# Side chains at the interface of a minibinder and an HTH-type regulator

The target was a helix-turn-helix (HTH) transcriptional regulator from Roseobacteraceae, possibly one domain of the full protein. Its site was a largely helical surface, combining hydrophobic side chains with several charged ones.

Target sequence: MPPQAIEQRSEFIEMVGLMVQTFGLRRISGRILGLLVFDGAVLSAQDMAEVLETSKGNVSAGLQELQAKSVIHKISHSGDRTTFYELLDHPYAELLTQSCARARKSASAILETLDVVEAEDRERNYRLAQFAQFYVRIADAMEDAGKRILATRCL

Starting 85-residue minibinder: MSRRRKQRIIFRFLRKMYRLIRNGDYREQRRSFREFRREFRDDDDDDEIRDLLDLAEVLVEYFPGFIPDVFLIILMLYELVKRRS

This is the structural model for those sequences.
């Protein structure tokens, strides 16, 4: 791999490691995800540990987390004790569902606040209602996008 | 535009987004997305690409708390572009 590609790969891996922490995932899970996306490969835990310069135990923990989130799946060949991993066909569908759920929860919390606050401050209450409506619209958009992506792949 | 060029544009944007998230510069995040979106103007008749870009645009313009979700959506776009010939 050319030296510029190695630097780009490393930057991408670290970027994804940072980004997945906002979804409550471990940094190692994001580094594994970034590696799989960038290389487009089917890799073993040993392959990943070598490339990521980390322990096999750390990689195993990240793989377990990504598998639980439906980002990756195991691949086993008949008679081969080594387990390989690759991205699922819809590796972000569950994370998008969680984002939709988070947006809907935020909208509900704002609406519950509106139920208990003083009615006299009509401008504040209007702002809160508008804020809740934006979260509802975003949740609807995320749900619609997810349905369209999944439906396209079924065909 | 070629698949390889689209992939390069997507990687460039993801790299820039990563830096902008670290810096907390919301105004630059919005500007960077607008520049990125313009590179895909010719793909407006591709429903899947358009829908992902439309969703990302709404989040970037109006919901800065969802910028990490924009990153996820752009990763979805990258996978879509990778699979198309």
């Amino acid at each position: 791999m050319p030296p510029q590609a190695i630097e780009q790969r490393s930057e991408f891996i670290e970027m994804v490691g940072l980004m997945v922490q906002t979804f409550g995932l471990r940094r190692i899970s994001g580094r594994i995800l970034g590696l799989l996306v960038f290389d487009g490969a089917v890799l073993s835990a040993q392959d990943m540990a070598e490339v990521l310069e980390t322990s096999k135990g750390n990689v195993s923990a990240g793989l377990q987390e990504l598998q639980a989130k439906s980002v990756i799946h195991k691949i086993s060949h008949s008679g081969d004790r080594t387990t390989f991993y690759e991205l699922l066909d819809h590796p972000y569908a569950e994370l998008l569902t969680q984002s939709c759920a988070r947006a809907r929860k935020s909208a509900s919390a704002i609406l519950e606040t509106l139920d208990v606050v003083e009615a006299e401050d009509r401008e504040r209450n209007y702002r809160l209602a508008q804020f809740a409506q934006f979260y509802v619209r975003i949740a609807d958009a995320m749900e619609d996008a997810g349905k369209r992506i999944l439906a396209t792949r079924c065909l | 535009m070629s698949r390889r060029r689209k992939q390069r544009i997507i990687f460039r944007f993801l790299r820039k987004m990563y830096r902008l998230i670290r810096n907390g510069d919301y105004r630059e995040q919005r500007r960077s997305f607008r520049e990125f979106r313009r590179e895909f103007r010719d793909d407006d008749d591709d429903d899947e690409i358009r829908d992902l870009l439309d969703l990302a645009e709404v989040l970037v313009e109006y919901f800065p708390g969802f910028i990490p979700d924009v990153f996820l959506i752009i990763l979805m776009l990258y996978e879509l572009v990778k699979r198309r010939s």

All structures and binding effects described here came from computational prediction, not from experiment. Every edit was made in the binder, and each mutant was compared with the parent sequence, meaning the best design up to that point.

## Helix 4 and the surface around target Y92

The predicted effect of Y62W, L75F and M76A together was negative, and the mutant could not be placed reliably on the target. Binder Y62 had made no lasting contact, whereas in helix 4, L75 had rested on target Y92, and M76 on Y92 and L96. Alanine may have left a gap there, or phenylalanine may have fitted poorly.

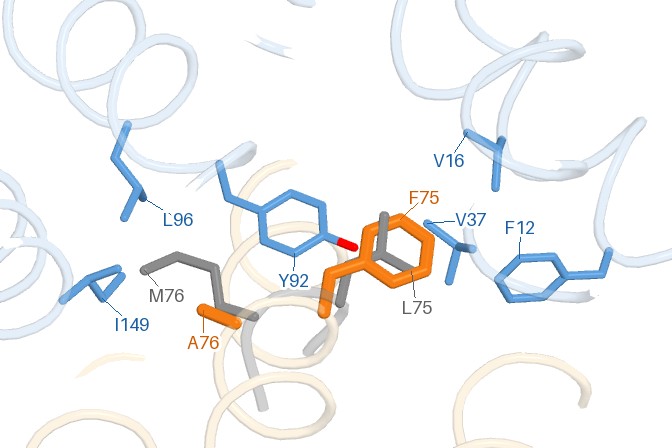
Binder edits L75F and M76A near target Y92 and L96, with old side chains gray, new ones orange and target residues blue. Each close-up shows one of several predicted models, with close polar atoms joined by dashes; only those that persist from model to model count as bonds in the text.

The calculation disfavored L55I, F66N and L72K, finding no dependable binding mode. Binder L55 had met target A141 and M142, the loop residue F66 had covered A103, Y135 and M142, and L72 had lain against F23, Y92 and L95. An amide and a charged amine were probably poor partners for these nonpolar surfaces.

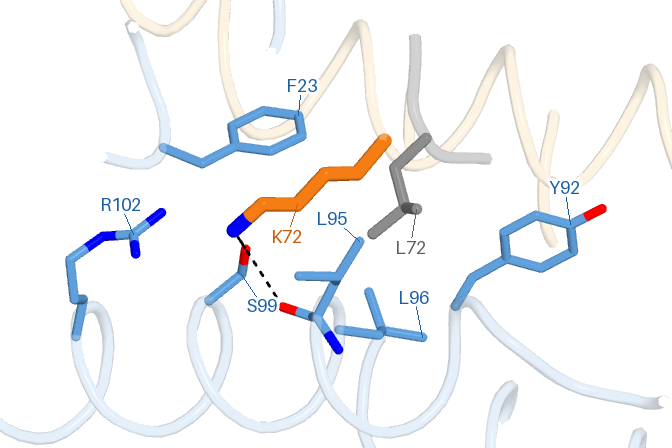
L72K beside target F23, Y92, L95 and L96.

## Helices 1 and 3 and their neighbors

Pairing L14T with L52F had a negative predicted effect and left the pose uncertain. Binder L14, in helix 1, had touched target M15, and L52, in helix 3, had touched I149. Threonine offers less hydrophobic surface and phenylalanine needs more room, so either could have been responsible.

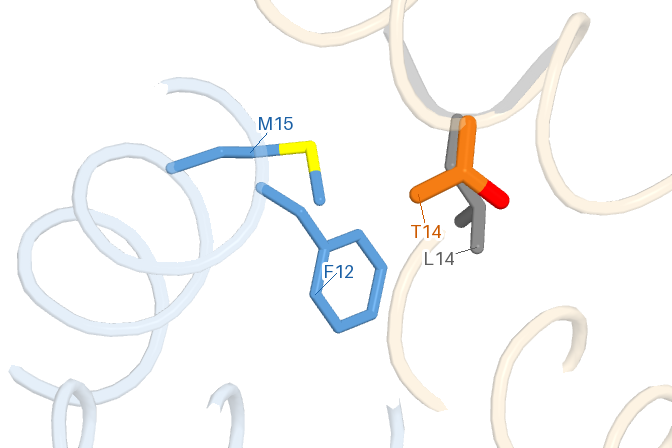
L14T near target F12 and M15.

D51E with L75F was disfavored, again without a reliable complex. Binder D51 had formed a salt bridge with target R148. Glutamate kept the charge but lengthened the side chain, and its effect could not be separated from that of the new ring at position 75.

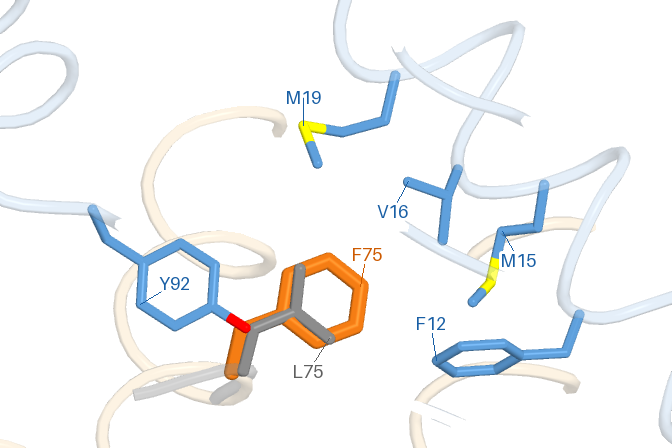
L75F among target F12, M19 and Y92.

For Y18F, Y62W and F71Q, the predicted effect was positive. Binder F18 kept the tyrosine's contacts with target M15 and L18 and added E11 and E14, while binder R19 gained a salt bridge to E11. Q71 retained target M19 but gave up M15 and V16, and W62 had no persistent partner. Losing a hydroxyl and a bulky ring may have let helix 1 settle better, though no edit was tested alone. All three entered the parent sequence.

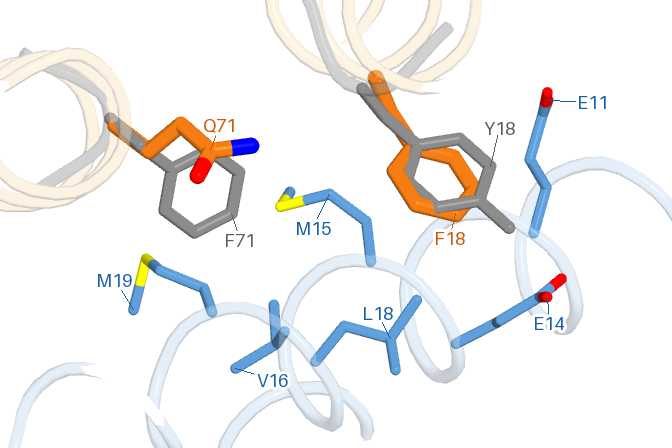
Y18F and F71Q near target E11, M15, L18 and M19.

A mutant carrying F11L, F66H and L75V was disfavored by the calculation. Binder L11 lost target V37, H66 lost M142, and V75 kept M19 but no longer reached F12 or Y92. The salt bridge from binder R19 also disappeared. Smaller or more polar side chains apparently covered the hydrophobic surface less well.

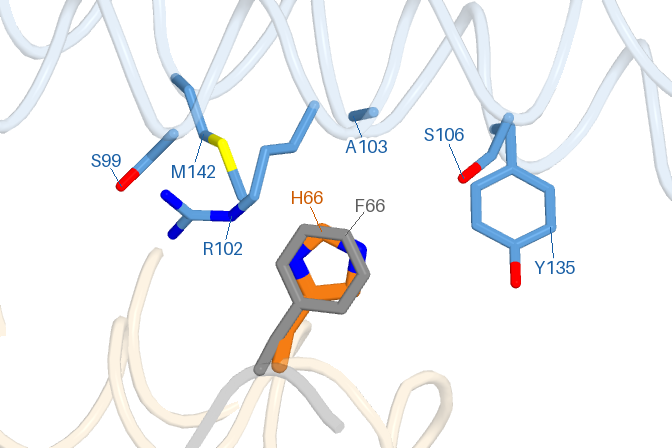
F66H beside target A103, Y135 and M142.

L55R, F66L and D69S had a strongly negative predicted effect, and no credible pose remained. Binder D69 had hydrogen-bonded to target S99 and paired with the charge of R102, a salt bridge that serine cannot make. The mutant also lacked the ring at position 66 and put a charge where L55 had met target A141 and M142.

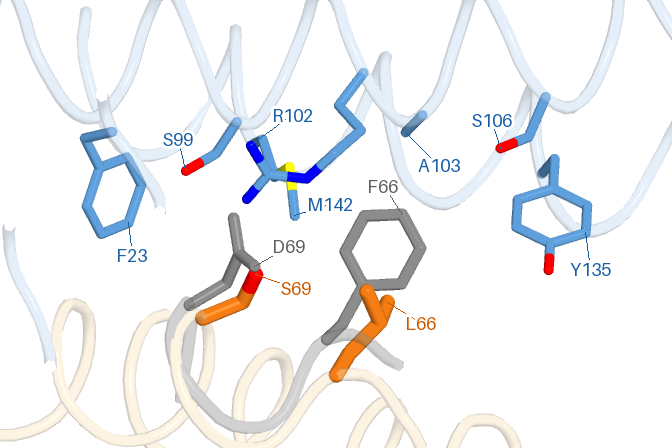
F66L and D69S near target S99, R102 and Y135, with the mutant laid onto the parent's pose.

The calculation strongly disfavored R19N with L52Y and could not settle on a complex. Neutral asparagine could not replace the salt bridge from binder R19 to target E11, and tyrosine may have been too large beside target I149.

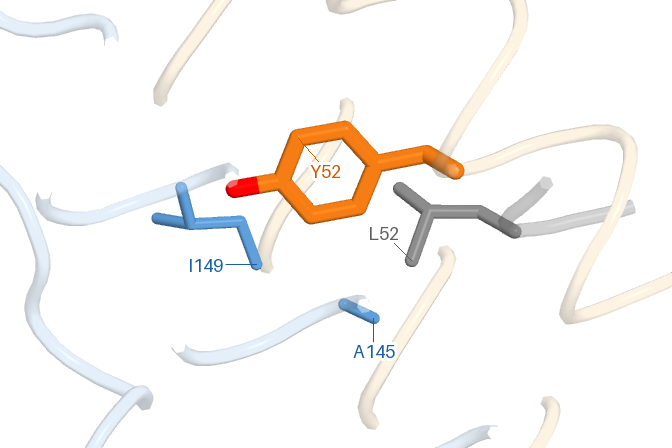
L52Y next to target A145 and I149.

With F11Y, L52Y and D69Q, the predicted effect was strongly negative and the pose was unresolved. Binder F11 had nestled against target F12, V37 and F38, where a hydroxyl might lack a partner. Glutamine removed the charge facing target R102, and the bulky tyrosine at position 52 was again a possible cause.

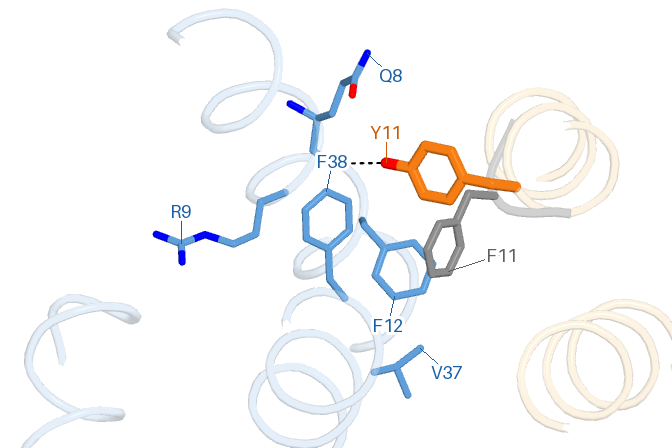
F11Y among target F12, V37 and F38.

R15F with N23R was strongly favored by the calculation. Binder R15 had by then contacted only target Q8, whereas F15 also reached E11, F12 and F38. Neither asparagine nor arginine at binder position 23 held a steady contact. The new ring's packing against target aromatics was therefore the likelier explanation, although it was not isolated. Both edits joined the parent sequence.

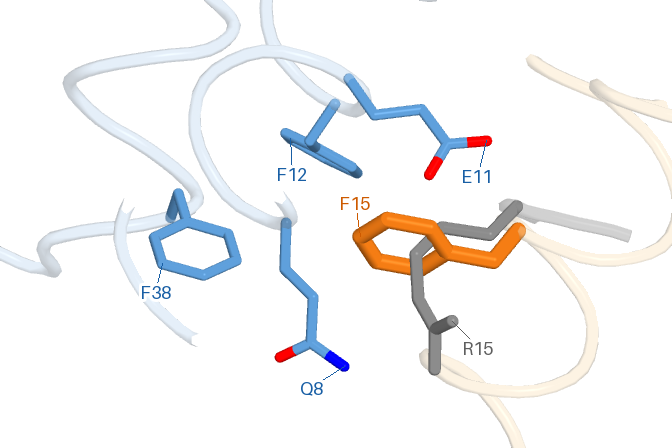
R15F beside target Q8, E11, F12 and F38.

## Helix 4 and the rim of the site

The predicted effect of L52R with L72I was strongly negative, with no trustworthy placement. Binder L52 had only grazed target A145 and I149, but arginine could have been repelled by nearby target R148. L72 had fitted among target F23, Y92, L95 and L96, where a β-branched isoleucine might pack differently.

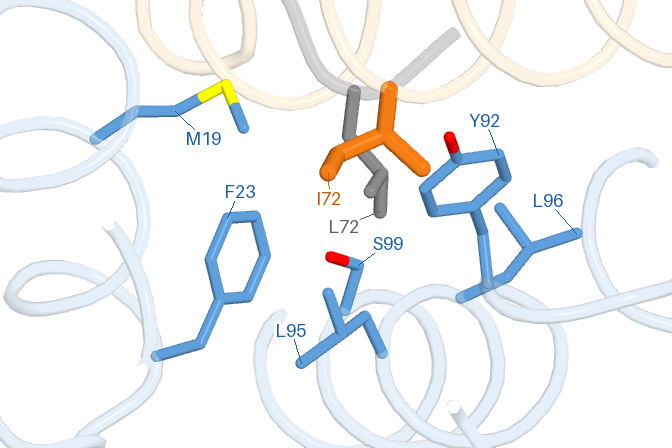
L72I among target F23, Y92, L95 and L96.

L75F with E79Y was disfavored. Binder F75 gained target V16, L33 and V37 but lost Y92. Y79 kept target P91 and Y92, added V37 and L87, and hydrogen-bonded to the backbone of L88. Meanwhile, binder F15 lost target Q8, and F18 lost E11 and E14. Extra bulk on helix 4 may have shifted helix 1.

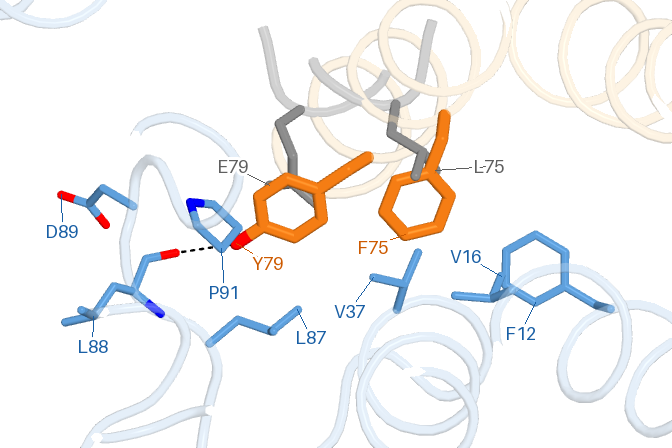
L75F and E79Y near target F12, V37, L87 and P91.

Combining A56L, L75F and E79Y gave a strongly negative predicted effect. Both rings again spread over the target, with Y79 now bonding to the backbone of target D89, but binder F63 lost target F134 and Y135. Only A56L distinguished this mutant from the previous one. Position 56 had no steady target contact in either form, so leucine perhaps disturbed the binder's own packing.

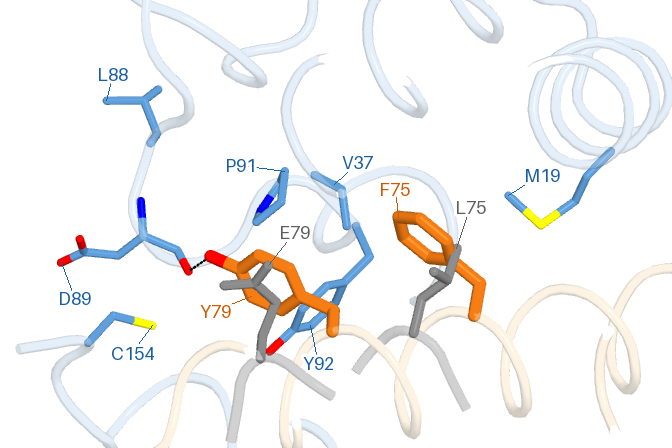
L75F and E79Y near target M19, V37, D89 and Y92.

I73V with E79Y was strongly disfavored by the calculation. Binder I73 had no regular partner, and V73 merely brushed target L96. Y79 reached target V37, L87 and the L88 backbone but left Y92, while binder F18 again lost target E11 and E14. These contacts did not explain so large a decline.

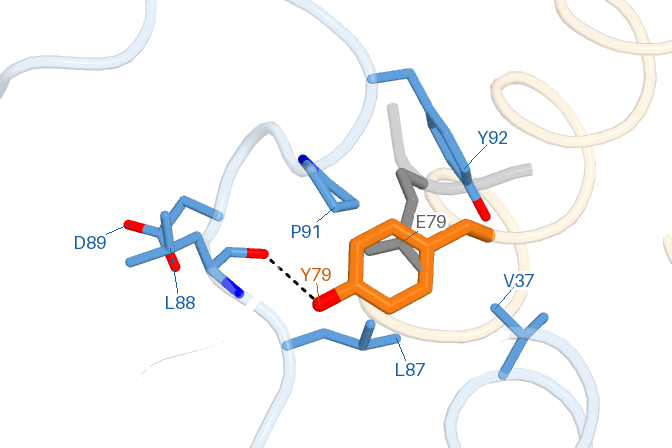
E79Y near target V37, L87, L88 and P91.

For P68G, L75F and R83K, the predicted effect was strongly negative, and no well-defined complex emerged. Binder P68 had rested on target T22, and R83 had only skimmed the target. Glycine may have loosened the start of helix 4, adding to any cost of F75.

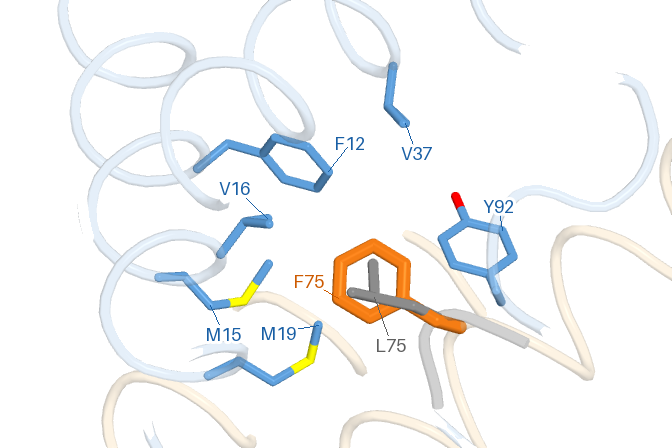
L75F among target F12, V16, M19 and Y92.

The calculation strongly disfavored F15R with L52E and gave no reliable pose. The first edit removed the ring lying against target F12 and F38, and the second placed a charge beside target A145 and I149. Earlier designs had held a pose with binder R15, which suggested that E52 contributed.

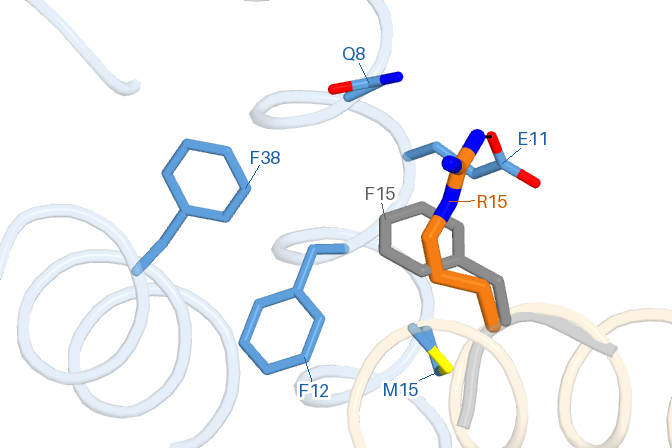
F15R beside target Q8, F12 and F38.

D51V, E79Y and S85N together were predicted to be about neutral, and the parent sequence was retained. Binder V51 traded the salt bridge with target R148 for packing against A145 and R148. Y79 again met target V37, L87 and the L88 backbone, while position 85 stayed without a steady contact. Gains and losses may have cancelled.

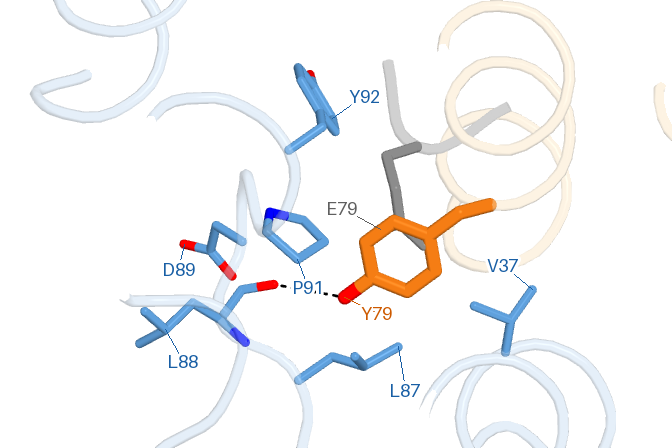
E79Y beside target V37, L87, L88 and P91.

## The whole interface

The best design carried R15F, Y18F, N23R, Y62W and F71Q. The calculation strongly favored it over the starting design and modelled its interface with confidence.

Final sequence: MSRRRKQRIIFRFLFKMFRLIRRGDYREQRRSFREFRREFRDDDDDDEIRDLLDLAEVLVEWFPGFIPDVQLIILMLYELVKRRS

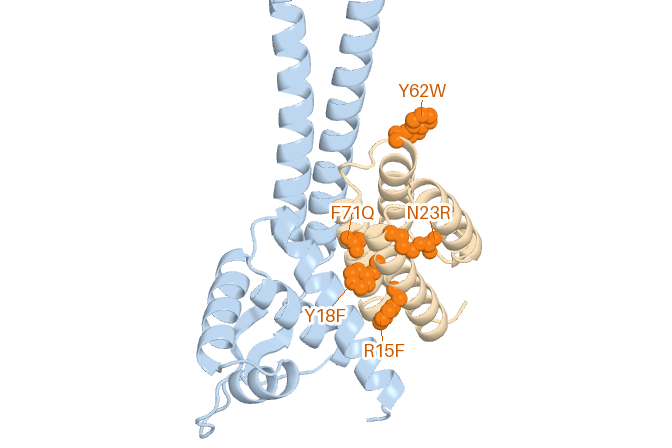
The final complex, with the target pale blue, the binder pale orange and side chains that differ from the start as orange spheres.

The predictions favored phenylalanines at binder positions 11, 15 and 18, covering the surface around target F12, M15, L18 and F38. Binder W62, F63 and F66 formed another aromatic group along target F134, Y135, I138 and M142. Between these groups, the flexible nonpolar side chains of binder L72, L75 and M76 surrounded target Y92, and glutamine sufficed at position 71. Charged contacts joined binder R19 to target E11 and binder D69 to target R102, while the one from binder D51 to target R148 appeared replaceable.

The calculation disfavored every mutant that replaced binder L52, F66, D69, L72 or L75, although these edits always came with others. It thus pointed away from rings or charges at position 52, rings at 75, polar groups in the hydrophobic center and added bulk at 56. Tyrosine at binder position 79 reached more of the target, yet no mutant carrying it improved predicted binding.